The target is the bacillithiol system redox-active protein YtxJ from Flavobacteriales.

Target sequence: MGWFNKSSFNWTNIVSFNNLEDFMKLSYDHKLLLFKHSTRCSISSMAKNRIEVVNQSKIENCFLLDLISYREISDKIESIFQVKHESPQVLIIKDGKCIQHLSHMEINWSNIN

Starting minibinder sequence: QKLTEKSKEKIMKLMIEYYKENGKYKAYRAALKMFNSGEYQKKYLNDPENFFFLFMYLLLAYDDDDDYDDEEFNKKFDKYLKVIEKIFDKVLQ

All structures and outcomes here are computed, not measured in an experiment.

What does L92Q do near the end of the binder's fourth helix?

Result: It is predicted to weaken binding greatly. Leu92 has no steady contact with the target, yet with glutamine the complex cannot be modelled reliably. The contacts do not explain this, though leucine may support the binder's own fold.

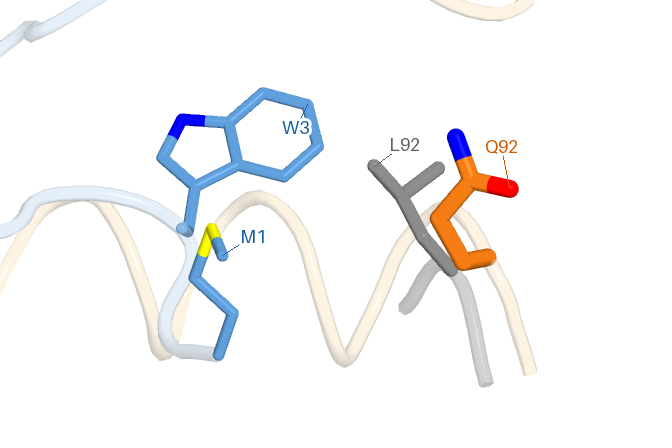
L92Q is shown with the old side chain in gray, the new one in orange, and target residues Met1 and Trp3 in blue. Only one of the repeated predictions is pictured each time, with dashes for its possible hydrogen bonds; the text goes by what most predictions agree on, which may be fewer bonds.

How does the binder respond to F88K, which puts a charge one turn earlier?

Result: This substitution is expected to reduce affinity. Phe88 rests against the target's Trp3, as does the lysine. A flexible, charged chain is probably a poorer partner for tryptophan here than a flat, nonpolar ring.

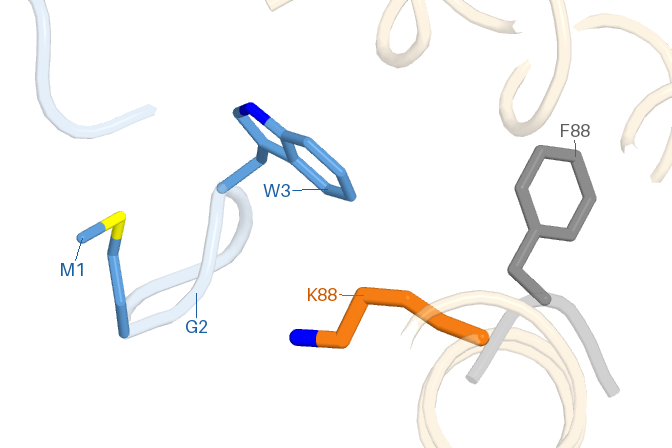
F88K appears beside target residues Met1, Gly2 and Trp3.

What about Q1M, in the loop at the binder's N-terminus?

Result: Predicted binding is essentially unchanged. Neither glutamine nor methionine consistently reaches the target. Binder Asp89 gains a hydrogen bond to target Trp3 without evident benefit, and the starting design remains the parent sequence.

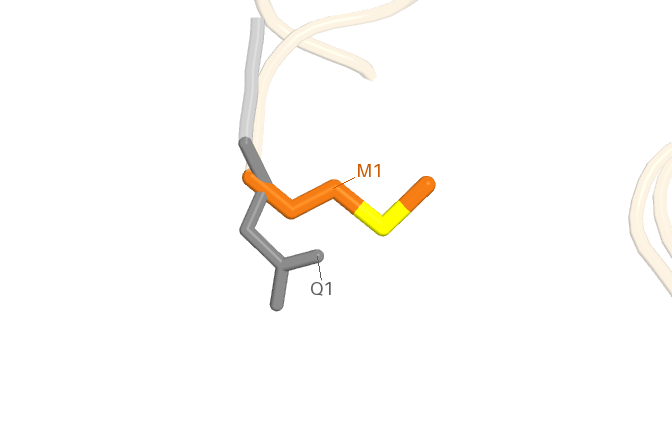
Q1M is shown with no target residue near enough to draw.

What follows when E85M removes a negative charge from the fourth helix?

Result: The change is predicted to be severely damaging. Glu85 only grazes the target's Met1, Gly2 and Phe4, but the methionine variant has no dependable placement on the target. Such light contacts do not account for so large a loss.

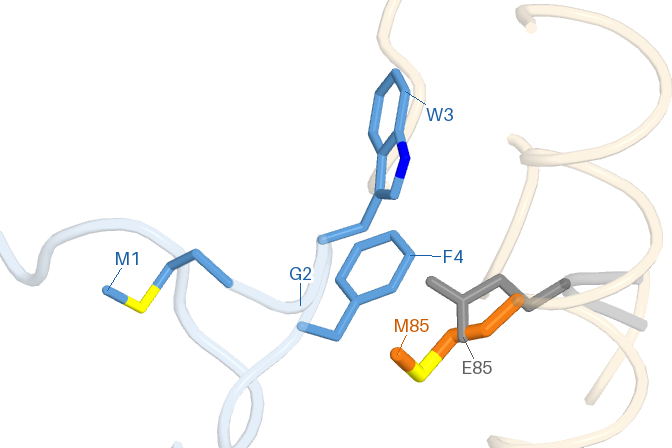
E85M is drawn with target residues Met1, Gly2, Trp3 and Phe4.

In the third helix, how does E49Y, an aromatic ring for an acid, fare?

Result: It is expected to hurt badly. Glu49 lies against the target's Arg50 and Val54 and forms a salt bridge with the arginine, whereas tyrosine keeps only Val54. Binder Asn50 also loses its hydrogen bond to Arg50, and binder Phe53 leaves target Phe4. New contacts elsewhere apparently cannot make up for depriving Arg50 of its polar partners.

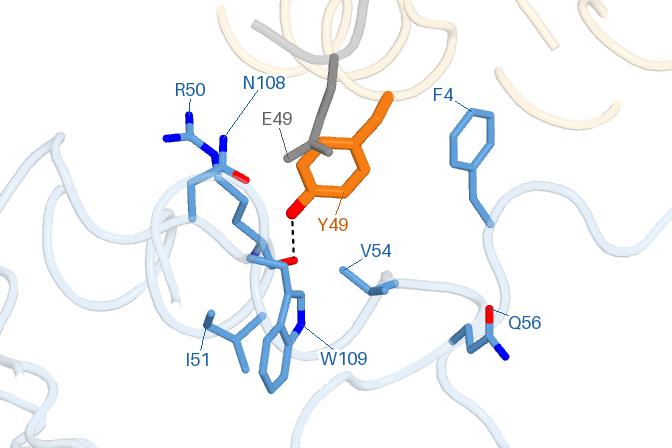
E49Y is shown among target residues including Phe4, Arg50 and Val54.

What happens when F55A strips a ring from the same helix?

Result: This step is predicted to strengthen binding, and Ala55 enters the parent sequence. Neither side chain makes lasting contact with the target, so the interface offers no direct explanation. Removing bulk might let the binder's helices settle differently.

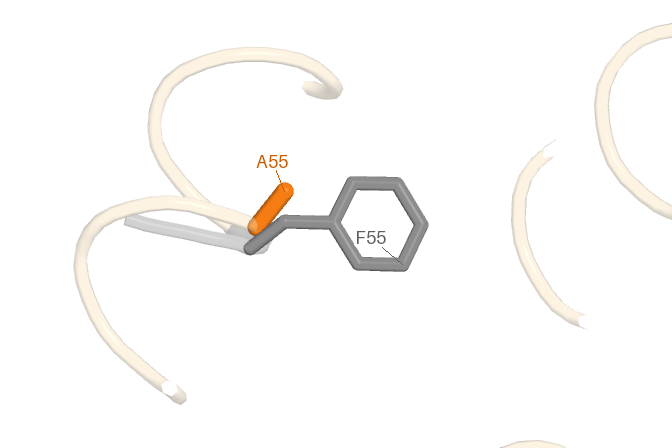
F55A is pictured without target residues, as none lies close enough.

How does A61V, a small branched side chain further along the third helix, affect the design?

Result: Valine is expected to enhance affinity and is carried forward. Ala61 has no regular partner on the target, while Val61 reaches Ser42 and Met46. Its additional methyl groups plausibly fill spare room and extend the nonpolar cover over that methionine.

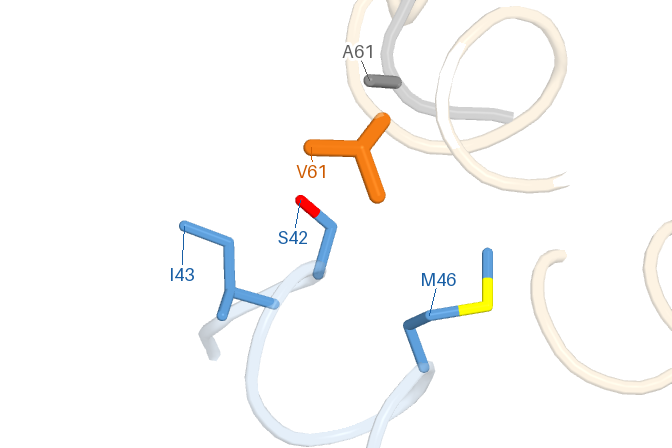
A61V sits alongside target residues Ser42, Ile43 and Met46.

Does it matter if M56L exchanges one hydrophobic residue for another in this helix?

Result: The swap is predicted to be tolerated, with no clear gain, so the parent sequence keeps Met56. Both side chains touch the target's Met46, which suggests that either supplies enough nonpolar surface.

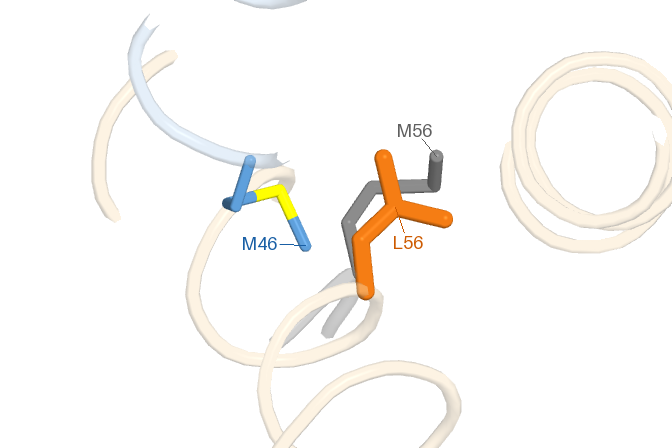
M56L is shown next to target Met46.

What comes of D70E, which lengthens an acidic side chain early in the fourth helix?

Result: It is predicted to be advantageous, and Glu70 joins Ala55 and Val61 in the parent sequence. Asp70 hydrogen-bonds to the target's Ser45, while glutamate bonds to His37 instead and leans on Thr39. The charge is the same, so the extra reach is the likely benefit. Target Ser45 still has a hydrogen-bond partner in binder Tyr68.

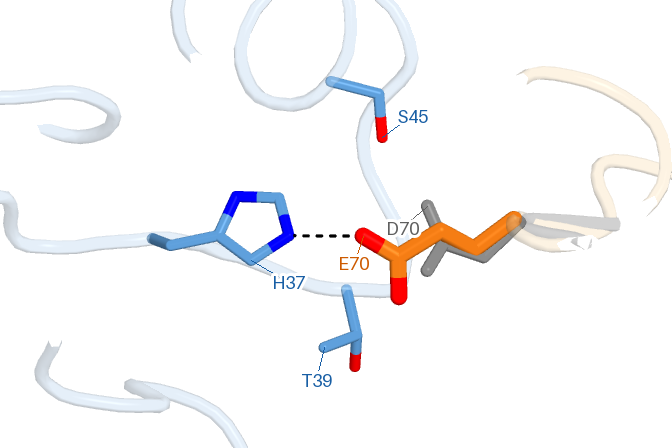
D70E appears with target residues His37, Thr39 and Ser45.

One turn along, what is the effect of the small, polar replacement F73S?

Result: Affinity is expected to fall sharply. Phe73 spans Ser42, Ser45 and Met46 on a target helix, and with serine no convincing bound arrangement emerges. Serine is presumably too short and polar to cover that surface.

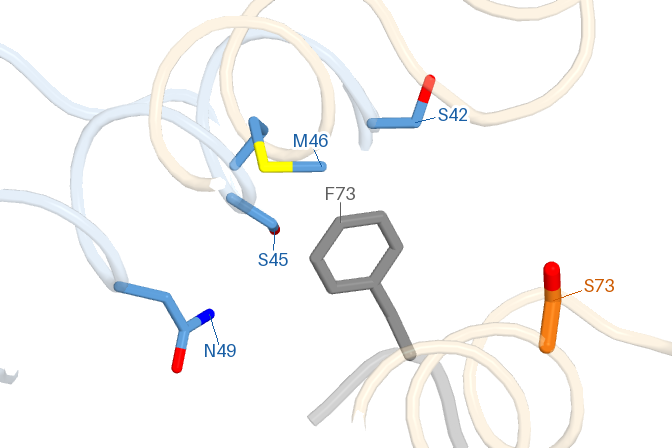
F73S is laid onto the parent's pose, near target residues Ser42, Ser45, Met46 and Asn49.

What if F88Y adds a hydroxyl to the ring late in the fourth helix?

Result: Binding is predicted to weaken substantially. In the current parent sequence, Phe88 contacts target Met1. Tyrosine meets Trp3 and Phe4 instead, binder Gln1 and Leu92 pick up Trp3, and binder Phe53 loses Phe4. Together with F88K, this suggests that a polar group suits position 88 poorly, even when new contacts form.

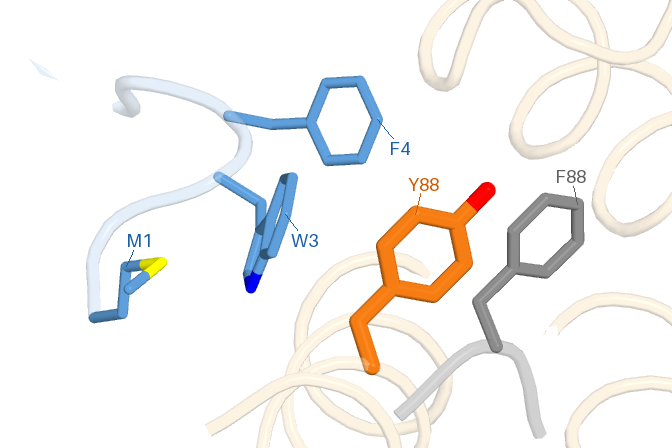
F88Y is drawn beside target residues Met1, Trp3 and Phe4.

How does F53L, an aliphatic side chain for an aromatic one, play out in the third helix?

Result: It is predicted to be highly damaging. Phe53 bridges the target's Phe4, Met46, Arg50 and Val54, and the leucine variant cannot be positioned with confidence. Hydrophobicity alone seems insufficient, perhaps because it takes a broad ring to touch the target's N-terminal loop and its helix together.

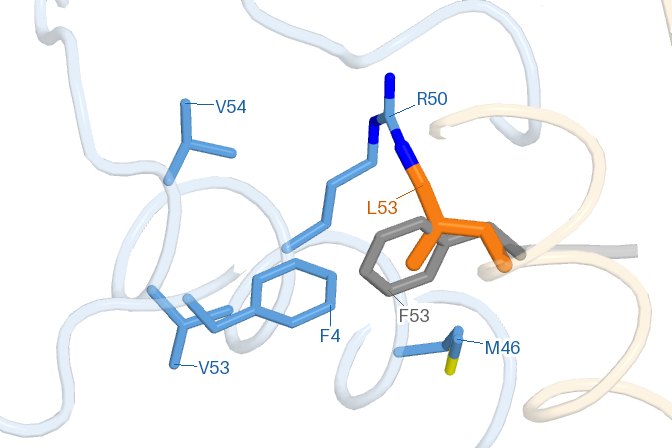
F53L is surrounded by target residues Phe4, Met46, Arg50, Val53 and Val54.

And what does F52V do at the neighbouring position?

Result: This step is expected to reduce affinity markedly. Phe52 nestles against the target's Trp3 and Phe4, but valine reaches only Phe4. Nearby contacts shift too: binder Glu49 and Glu85 gain contacts with these aromatic residues, while Glu49 loses its packing with target Arg50 and binder Phe53 leaves target Val54. The ring may hold this region in register.

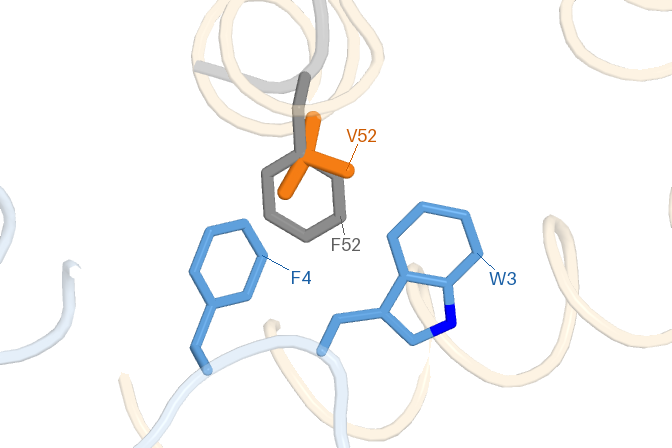
F52V is shown with target residues Trp3 and Phe4.

What happens when V61W places a much larger side chain in the third helix?

Result: Tryptophan is expected to hurt, so Val61 stays. The new ring touches the target's Ile43 and gives up valine's contacts with Ser42 and Met46. The site appears to select for size, with alanine falling short and tryptophan too bulky for the same space.

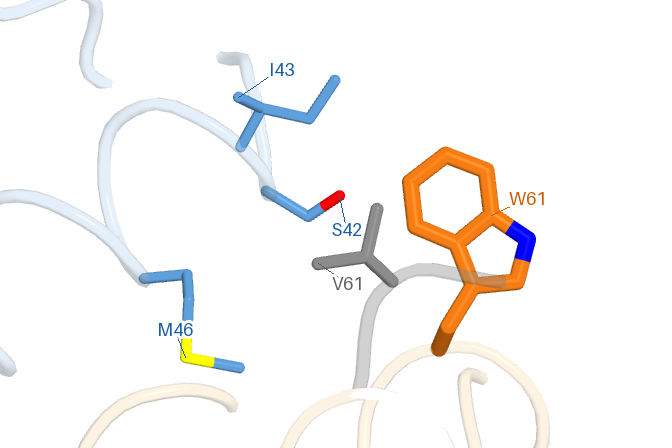
V61W appears near target residues Ser42, Ile43 and Met46.

In the fourth helix, how does F73H, one ring for another, compare with the parent sequence?

Result: A major weakening of binding is predicted. As with serine, no trustworthy complex is obtained. Histidine is aromatic but smaller and more polar than phenylalanine, so the patch at target Ser42, Ser45 and Met46 probably calls for a large nonpolar face.

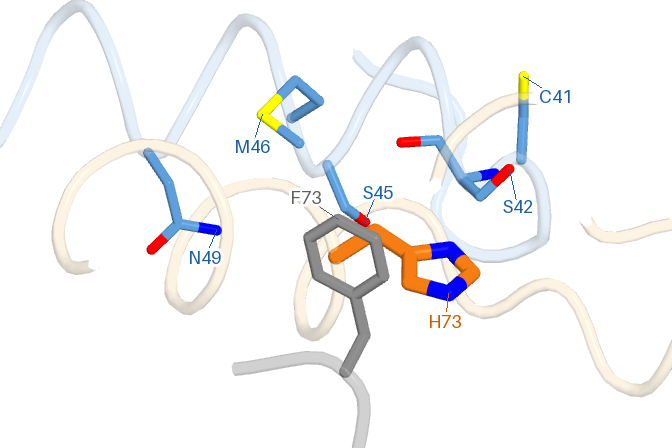
F73H is overlaid on the parent's pose, with target residues Cys41, Ser42, Ser45, Met46 and Asn49.

What does L60I, which moves a side-chain branch closer to the backbone, do in the third helix?

Result: It is expected to reduce affinity, and Leu60 is retained. Both isomers contact target Met46, but with isoleucine the adjacent binder Val61 loses Ser42 and Met46. Branching at the beta carbon may disturb the helix enough to displace that neighbour.

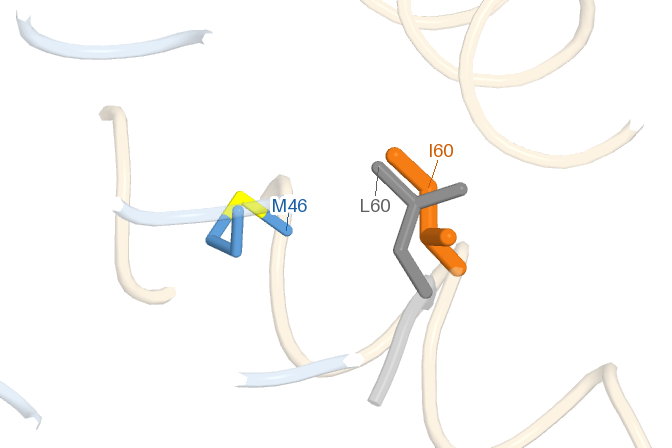
L60I is drawn next to target Met46.

The best design combines F55A, A61V and D70E. Its interface is modelled with confidence, and it is predicted to bind far better than the starting design.

Final sequence: QKLTEKSKEKIMKLMIEYYKENGKYKAYRAALKMFNSGEYQKKYLNDPENFFFLAMYLLLVYDDDDDYDEEEFNKKFDKYLKVIEKIFDKVLQ

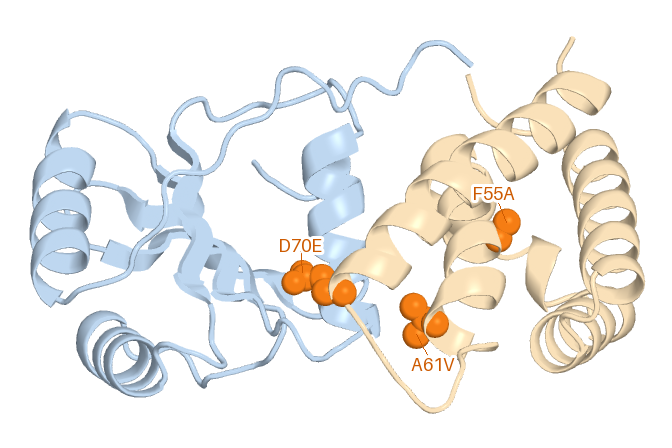
The whole final complex is shown with the target in pale blue, the binder in pale orange, and the side chains from F55A, A61V and D70E as orange spheres.

For this target, the predictions favor a hydrophobic face built on binder phenylalanines: Phe52 against target Trp3 and Phe4, Phe53 across Phe4, Met46, Arg50 and Val54, Phe73 over Ser42, Ser45 and Met46, and Phe88 at the target's N-terminus. Around target Met46, they favor well-fitted nonpolar side chains, namely methionine or leucine at binder position 56, leucine at 60 and valine at 61. Polar contacts complete the modelled interface, with binder Glu49 and Asn50 engaging target Arg50, and binder Glu70 reaching target His37.

The predictions argue against shrinking those interface phenylalanines or making them polar, giving up the salt bridge at position 49, overfilling position 61, or using isoleucine at 60. They also favor Ala55, Glu85 and Leu92 in the binder, so a position with little or no target contact should not be assumed free to change.